# Substitutions in an antibody Fv against a Scalindua integrase

Target, integrase from Scalindua: MYANIDDFVEDLNKLKKEYLPNSELETVYKRTDKVSIRITISSSIFIDVYANIENNRYDLSLIKDNQRVFGYDNLESWHYHPLNKQDDHIEIDEPSFNKIFNELTNLIHIL

Starting Fv, heavy and light chains each numbered sequentially: VH: EVQLVESGGNLVQPGGSLRLSCEVSGFTFSDYYMSWVRQAPGQGLEWLSIISHLGSTYYAESVKDRFTISRPDSKNTLYLQMNSLRAEDTGTYFCARVTISEPYGMDVWGQGTTVTVSS VL: DIQMTQSPSSLSASVGDRVTITCQASQDYDNPVNWYQQKPGKAPKLLIYGDTNRYTGVSSKFSGSGSGTHFTLTISSLQPEDIATYYCQQLDESSSSFGGGTKVEIK

A model of the two together, with the target as the first chain:
């Protein structure tokens, strides 16, 4: 998906600016092939983003009140966790990050 | 009141088997990775195993062929099945919750359950 | 397997001293490092995760730093309640290892 972690971070910053311009983005840690980023929407609502380009692993989680309320990840395969059905894992084809951010933005408005 | 409560520690002979349980409460179990860590008397911490929120399992080399971690979907309980026990498996066994997202840390621990393997 | 070598194995310091504990990874696994405090007879408590982030409720006297294979935990002003054994840990979604521990005492 990405060959360079800096390209991932650049694309993430573009998506954050486009979809969540009033949020704050913080790099929690960054390594050669890994990054953890938190996008803060409010004091209780965050998007936690993890990427590891070495093993092609991605996780984008919407956190409210210290619970994952929605998210996309590719542990084993791409799937998402539906709002209000936290235990469900719905398998999907590889999503675009543009699609993921559009859905996250829509969900944040109703939280 | 996030809680992890281990049980099942016992005295067992070498070559024996034992199953440890960790009952969880106060959080959505299916969101979190979970782990087992042990500590021999007077010694340091030793990571044993981690299980993802989807059931993927990983083990330390020292226990890989003898221990099995599991988390059945219908229960708020983490298990560690221990087979072919050895004297060096003696210690206190902790279950730990891994934080919900990277960067990972083991943020909630149980009180531990004691396993003694003696001839 | 990554080995985490912690030093010193024990130390004794005066109240108010600045204490530094180091942790060396045997190779660059590219994983972040965590720090734990364990008091006798108790479970460990998370202090620092992701190299530098203090866990909720942890005093600002604790700080983590480091990169590559060399990591440190600093206690800015040692107090009697800080008597404990401290452990470093590398941890990702699939593996972990702990350092051997550093026992901290007040002299």

Every structure and outcome here reflects a computed prediction of the interface, not a laboratory measurement.

## Heavy D31E

Heavy D31, in CDR-H1, only grazes target Q67, R68 and Q86. The binder bearing D31E is predicted to underperform the starting design, which remains the running best. The candidate has no reliable pose, so contacts cannot explain the cost of the longer acid.

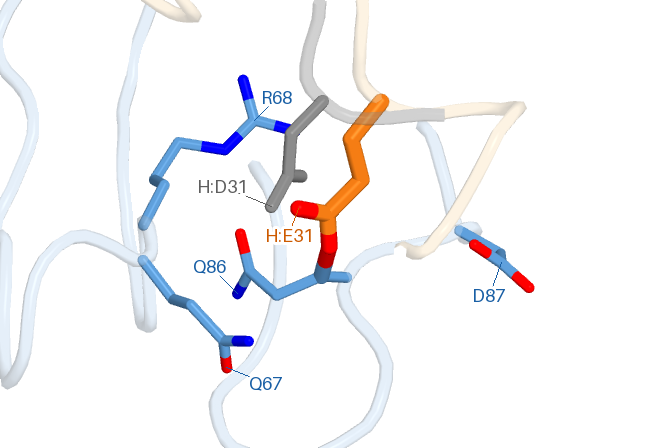
Heavy D31E with target Q67, R68, Q86 and D87, the old side chain in gray, the new in orange and the target's residues in blue. In every panel, a dashed line is a polar contact in that particular model; the text follows the consensus of the predictions, so the two can differ.

## Heavy T99R/E102H

In CDR-H3, T99 makes no lasting contact, while E102 hydrogen-bonds to target Y29, bonds through its backbone to S36 and rests against Y50. Modelled with the target, this variant is seemingly a much stronger binder and becomes the running best.

H102 keeps only the Y50 contact, and R99 finds no regular partner. Elsewhere, heavy Y33 and H53 settle against target L75, and heavy L54 against E76. A more positive loop may suit the nearby target D48, but the direct contacts do not explain the gain, and neither substitution can be credited alone.

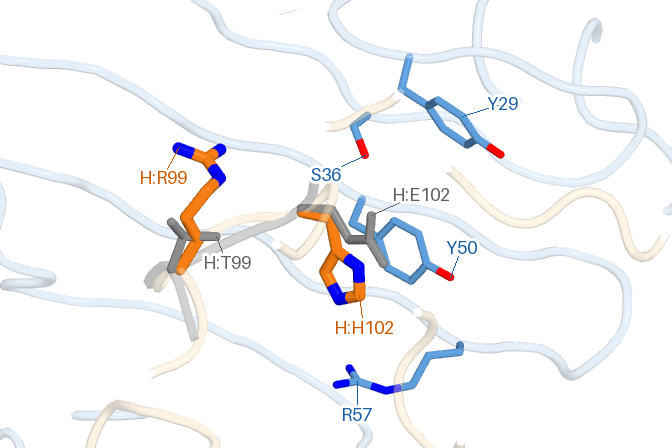
Heavy E102H and T99R with target Y29, S36, Y50 and R57.

## Heavy P103L, light D30V

Heavy P103 lies against target V28 and Y29. Light D30, in CDR-L1, contacts target R31 and forms backbone-mediated hydrogen bonds with Y29, T32, D33 and K34. The variant is predicted to bind far less strongly than the running best.

L103 hardly reaches Y29, V30 makes just a backbone bond to R31, and heavy S101 loses target D48. Giving up proline's rigidity may loosen CDR-H3, and valine cannot replace an acid beside basic residues.

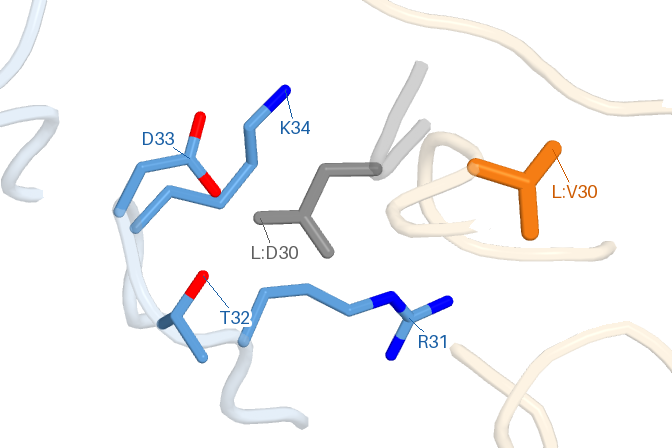
Light D30V with target R31, T32, D33 and K34.

## Heavy D31A/P103T, light N31I

Heavy D31 now forms a salt bridge with target R68, heavy P103 sits against V28 and Y29, and light N31 hydrogen-bonds to K34. The binder bearing these substitutions is predicted to fall far short of the running best.

A31 still touches R68 but has no charge to pair with it, and I31 trades the K34 bond for a backbone bond to target R31. T103 contacts Y29 and bonds to S36, yet heavy S101 again loses D48. The new bonds apparently cannot repay these polar losses.

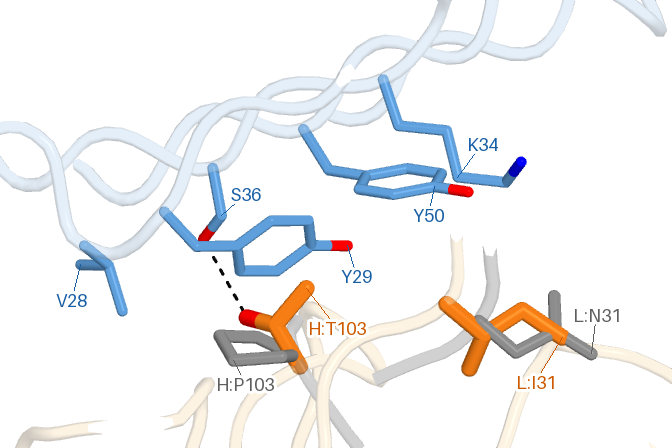
Heavy P103T and light N31I with target V28, Y29, K34, S36 and Y50.

## Light G50S

Light G50, in CDR-L2, brushes target V28 and Y29. In the modelled complex, the G50S variant appears a weaker binder and is set aside.

Serine adds no contact, while light D51 leaves target Y29 and light N53 loses its bond to the V28 backbone. The loop may need glycine's small size or backbone freedom to sit close.

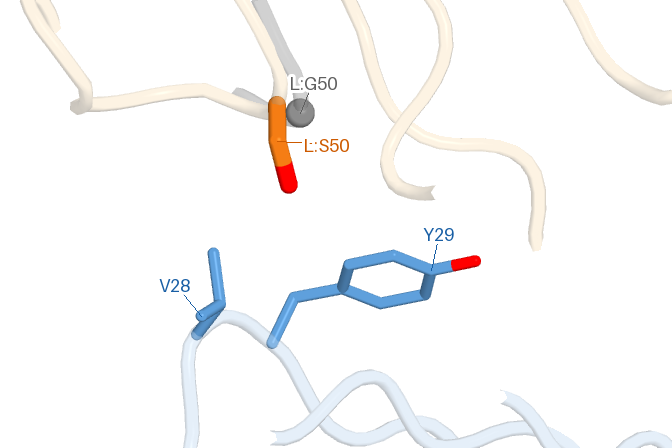
Light G50S with target V28 and Y29.

## Heavy D31E/H53Y, light T52S

Heavy D31 pairs with target R68. Heavy H53, in CDR-H2, hydrogen-bonds to D73 and leans on L75, while light T52 has no regular partner. The variant is predicted to bind more strongly and becomes the running best.

Y53 keeps both contacts, adds a hydrogen bond to H79 and lies against H79, H81 and H89. E31 retains the salt bridge and reaches Q86 and D87, bonding to the D87 backbone. S52 merely skims V28. Tyrosine's longer, hydroxyl-tipped ring plausibly fills the histidine-rich patch better, though no candidate isolates it. D31E, unfavorable alone earlier, is at least tolerated in this setting.

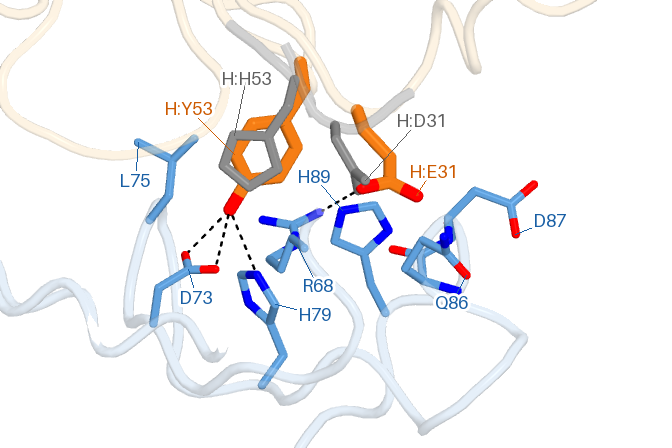
Heavy H53Y and D31E with target R68, D73, L75, H79, Q86, D87 and H89.

## Heavy L54I/Y104H, light Y29F

Heavy L54 rests on target L75 and E76, while heavy Y104 only grazes R57 and light Y29 only grazes R31. The binder bearing these substitutions is predicted to perform about like the running best, which stays in place.

I54 keeps leucine's contacts, H104 engages nothing consistently, and F29 stays marginal. Light-chain gains at target Y29 accompany heavy-chain losses at Q86 and D87. These conservative or peripheral changes may matter little, or may cancel.

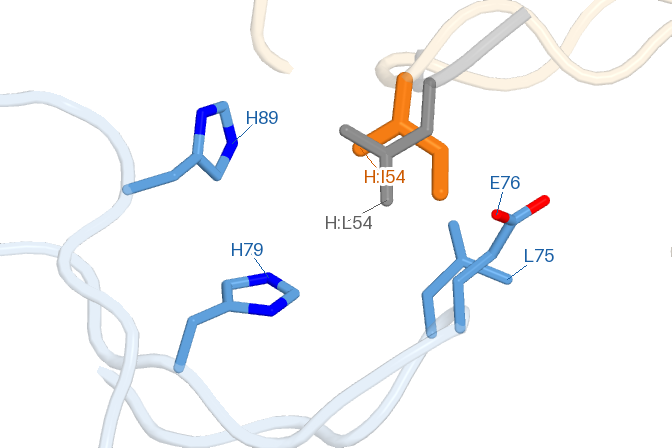
Heavy L54I with target L75, E76, H79 and H89.

## Light N53L

Light N53, in CDR-L2, makes only faint contact with target V28. The modelled N53L variant is seemingly a stronger binder and is carried forward as the running best.

Leucine nestles against V28, a nonpolar pairing that likely suits valine better than an amide does. Heavy R99 also gains a salt bridge with target D48, and light Y49 a hydrogen bond to R38. With just one substitution, the gain belongs to N53L, though some of it may be indirect.

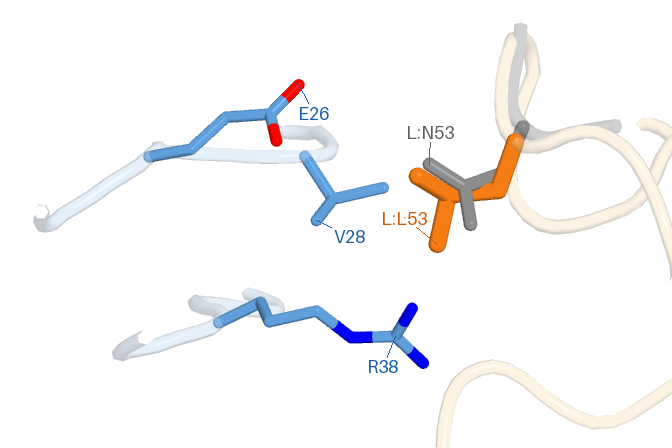
Light N53L with target E26, V28 and R38.

## Heavy E31D, light P32R/G50Y

Heavy E31 bridges to target R68 and touches Q86 and D87. Light P32 lies against Y29, and light G50 skims V28 and Y29. Predicted binding is far weaker than for the running best.

No dependable pose emerges. Two bulky side chains may crowd the surface around target Y29, and arginine brings positive charge toward a region containing R31 and K34, but the cause is unresolved.

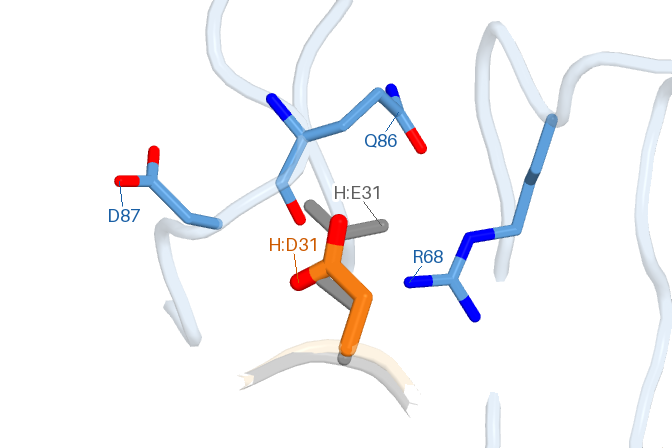
Heavy E31D with target R68, Q86 and D87, the variant laid onto the earlier design's pose.

## Heavy Y53T/R99E

Heavy Y53 bonds to target D73 and H79 and contacts L75 and H89. Heavy R99 pairs with D48, although it also lies near the positive R38. The binder bearing Y53T/R99E is predicted to underperform the running best by a wide margin.

The pose shifts. T53 bonds to E76 instead, E99 sits near the negative D59, and heavy E31 leaves Q86 and D87. Threonine is probably too short for tyrosine's site, and the charge reversal replaces an attraction with a likely repulsion.

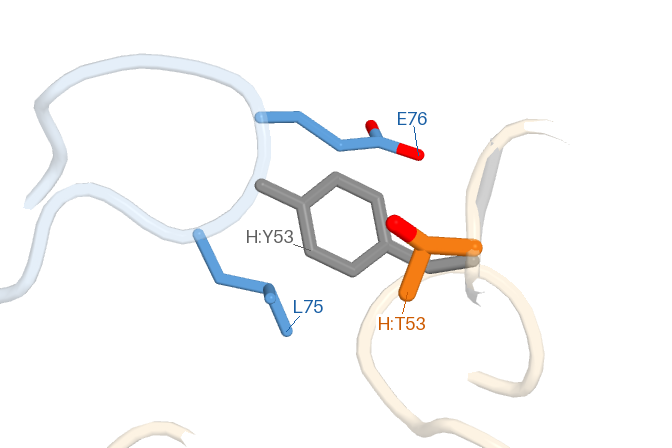
Heavy Y53T with target L75 and E76, the old binder laid onto the new pose.

## Heavy E31F, light G50D

Heavy E31 engages target R68, Q86 and D87, and light G50 sits at the edge of V28 and Y29. As modelled, this variant looks a much weaker binder than the running best.

Its placement is too uncertain for contacts to be read. Phenylalanine cannot form the R68 salt bridge, and aspartate adds bulk and charge where even serine was unfavorable, so either could be responsible.

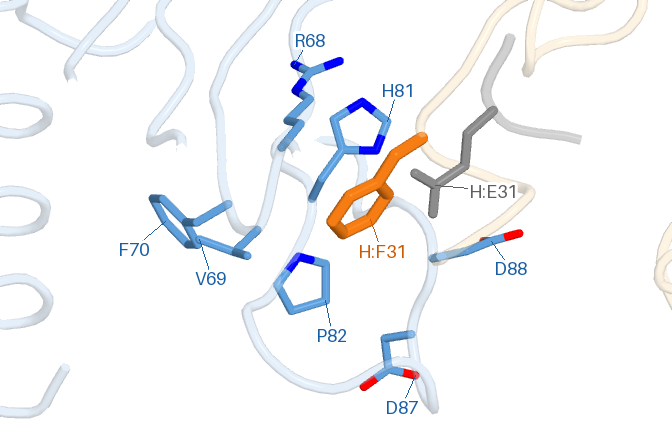
Heavy E31F with target R68, V69, F70, H81, P82, D87 and D88.

## Heavy S52F, light L53Q

Heavy S52, in CDR-H2, just reaches target L75, and light L53 rests against V28. The variant is expected to bind less strongly than the running best.

F52 makes fuller contact with L75, and Q53 keeps V28 while adding a hydrogen bond to E26. However, the bridge from heavy R99 to target D48 and the bond from light Y49 to R38 both disappear. They arrived with leucine, which suggests it helps seat the Fv, though F52 could also be the cause.

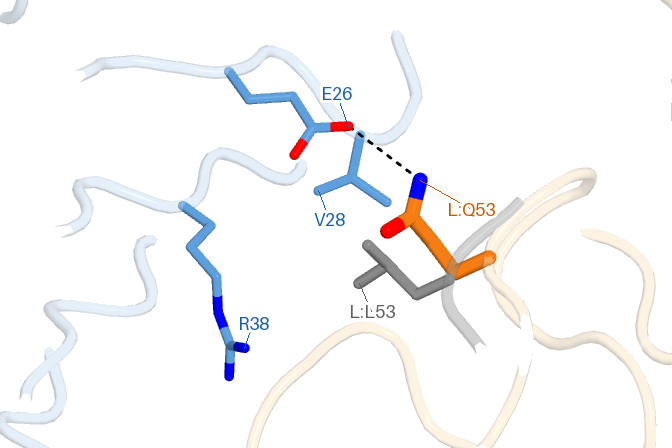
Light L53Q with target E26, V28 and R38.

## Heavy H102K, light D30Y/P32T

Heavy H102 lies against target Y50, light D30 against R31 and light P32 against Y29. The binder bearing these substitutions is predicted to do far worse than the running best.

It yields no trustworthy pose. Lysine gives up a ring beside Y50, while CDR-L1 loses both an acid and a shape-setting proline. Their separate effects are unknown.

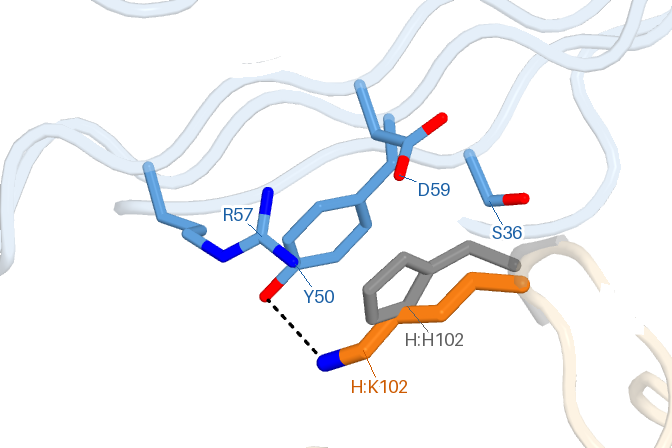
Heavy H102K with target S36, Y50, R57 and D59.

## Heavy I100W, light L53S

Heavy I100, in CDR-H3, contacts target R68, and light L53 covers V28. The modelled variant is seemingly a far weaker binder than the running best.

W100 spreads across S61, I63, Q67 and R68, but S53 scarcely meets V28. Heavy R99 loses its salt bridge to target D48, and heavy S101 no longer nestles against that residue. Tryptophan may displace the loop, or the loss of leucine may outweigh the added surface.

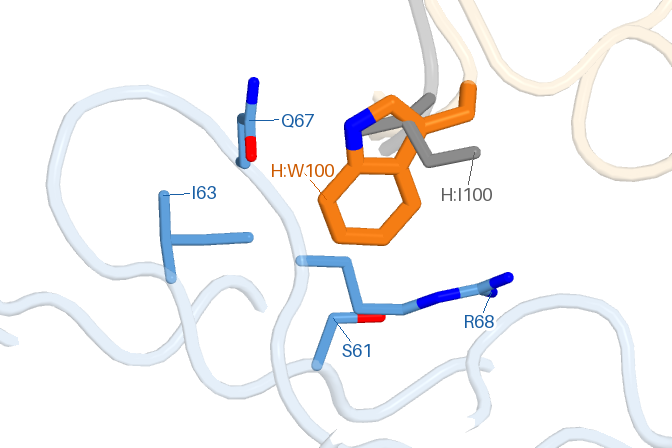
Heavy I100W with target S61, I63, Q67 and R68.

## Heavy Y32W/S101F

Heavy Y32, in CDR-H1, has no lasting contact, whereas heavy S101 sits against target D48 and hydrogen-bonds to it. The variant is predicted to bind much less strongly than the running best.

W32 only brushes N66 and Q67, and F101 contacts I63 and R68 in place of D48. CDR-H2 also loses contacts with target D73, L75 and E76. Phenylalanine has no hydroxyl for D48, and the added bulk may push the heavy chain out of register.

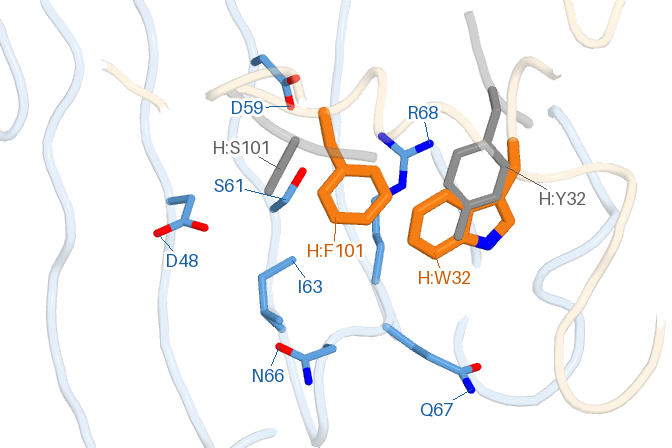
Heavy S101F and Y32W with target D48, D59, S61, I63, N66, Q67 and R68.

## Light E93L

Light E93, in CDR-L3, forms a salt bridge with target R57. The binder bearing E93L is predicted to trail the running best by a large margin.

Leucine finds no consistent partner. The effect extends to the other chain, where heavy Y53 loses its bonds to target D73 and H79, and heavy L54 leaves L75. This lone substitution suggests that the R57 bridge helps orient the whole Fv.

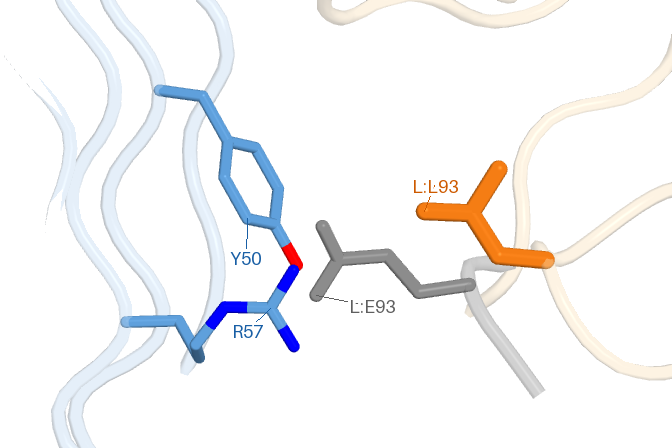
Light E93L with target Y50 and R57.

## Heavy E31S/Y53H, light D92T

Heavy E31 pairs with target R68, heavy Y53 bonds to D73 and H79, and light D92, in CDR-L3, bridges to K34. Modelled with the target, the variant appears a much weaker binder and is not kept.

S31 bonds only to the Q86 backbone, H53 makes faint contact with L75 and H89, and T92 has no regular partner. Light D30 takes over the bridge to K34, but this probably cannot offset the combined losses at R68 and the histidine patch.

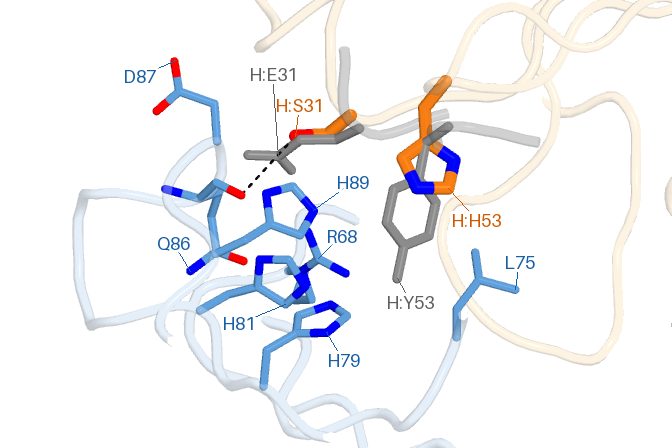
Heavy E31S and Y53H with target R68, L75, H79, H81, Q86, D87 and H89.

## The resulting design

The overall best carries heavy D31E/H53Y/T99R/E102H and light T52S/N53L. It is predicted to bind far better than the starting design, with a confidently modelled interface.

Its sequence: VH: EVQLVESGGNLVQPGGSLRLSCEVSGFTFSEYYMSWVRQAPGQGLEWLSIISYLGSTYYAESVKDRFTISRPDSKNTLYLQMNSLRAEDTGTYFCARVRISHPYGMDVWGQGTTVTVSS VL: DIQMTQSPSSLSASVGDRVTITCQASQDYDNPVNWYQQKPGKAPKLLIYGDSLRYTGVSSKFSGSGSGTHFTLTISSLQPEDIATYYCQQLDESSSSFGGGTKVEIK

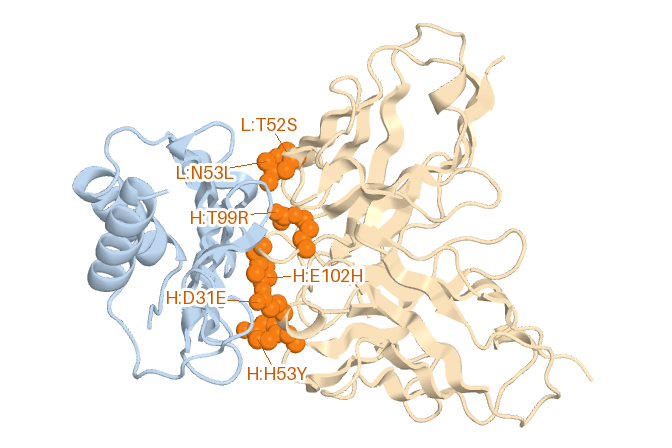
The whole final complex, with the target in pale blue, the binder in pale orange and the side chains that differ from the start as orange spheres.

## What this target wants from a binder

The predictions favor acids facing the target's basic residues: light E93 at R57, heavy E31 at R68, light D51 at R31 and light D92 at K34. Only E93 is tested alone for loss of its charge. Target D48 is served by the positive heavy R99 and the small hydroxyl of heavy S101.

They also favor well-fitted nonpolar and aromatic contacts. Leucine at light 53 covers target V28, and tyrosine at heavy 53 bonds to D73 and H79 while lying against L75 and H89. Leucine or isoleucine at heavy 54 meets L75 and E76, and histidine at heavy 102 rests on Y50. Much of this support comes from combined substitutions.

Near target Y29, the predictions favor keeping glycine at light 50 and the prolines at heavy 103 and light 32, although the prolines are never changed alone. They argue against removing paired acids, reversing the charge at heavy 99 or putting large aromatics at heavy 100 and 101. Extra local contact tends to go unrewarded when established polar contacts elsewhere are lost.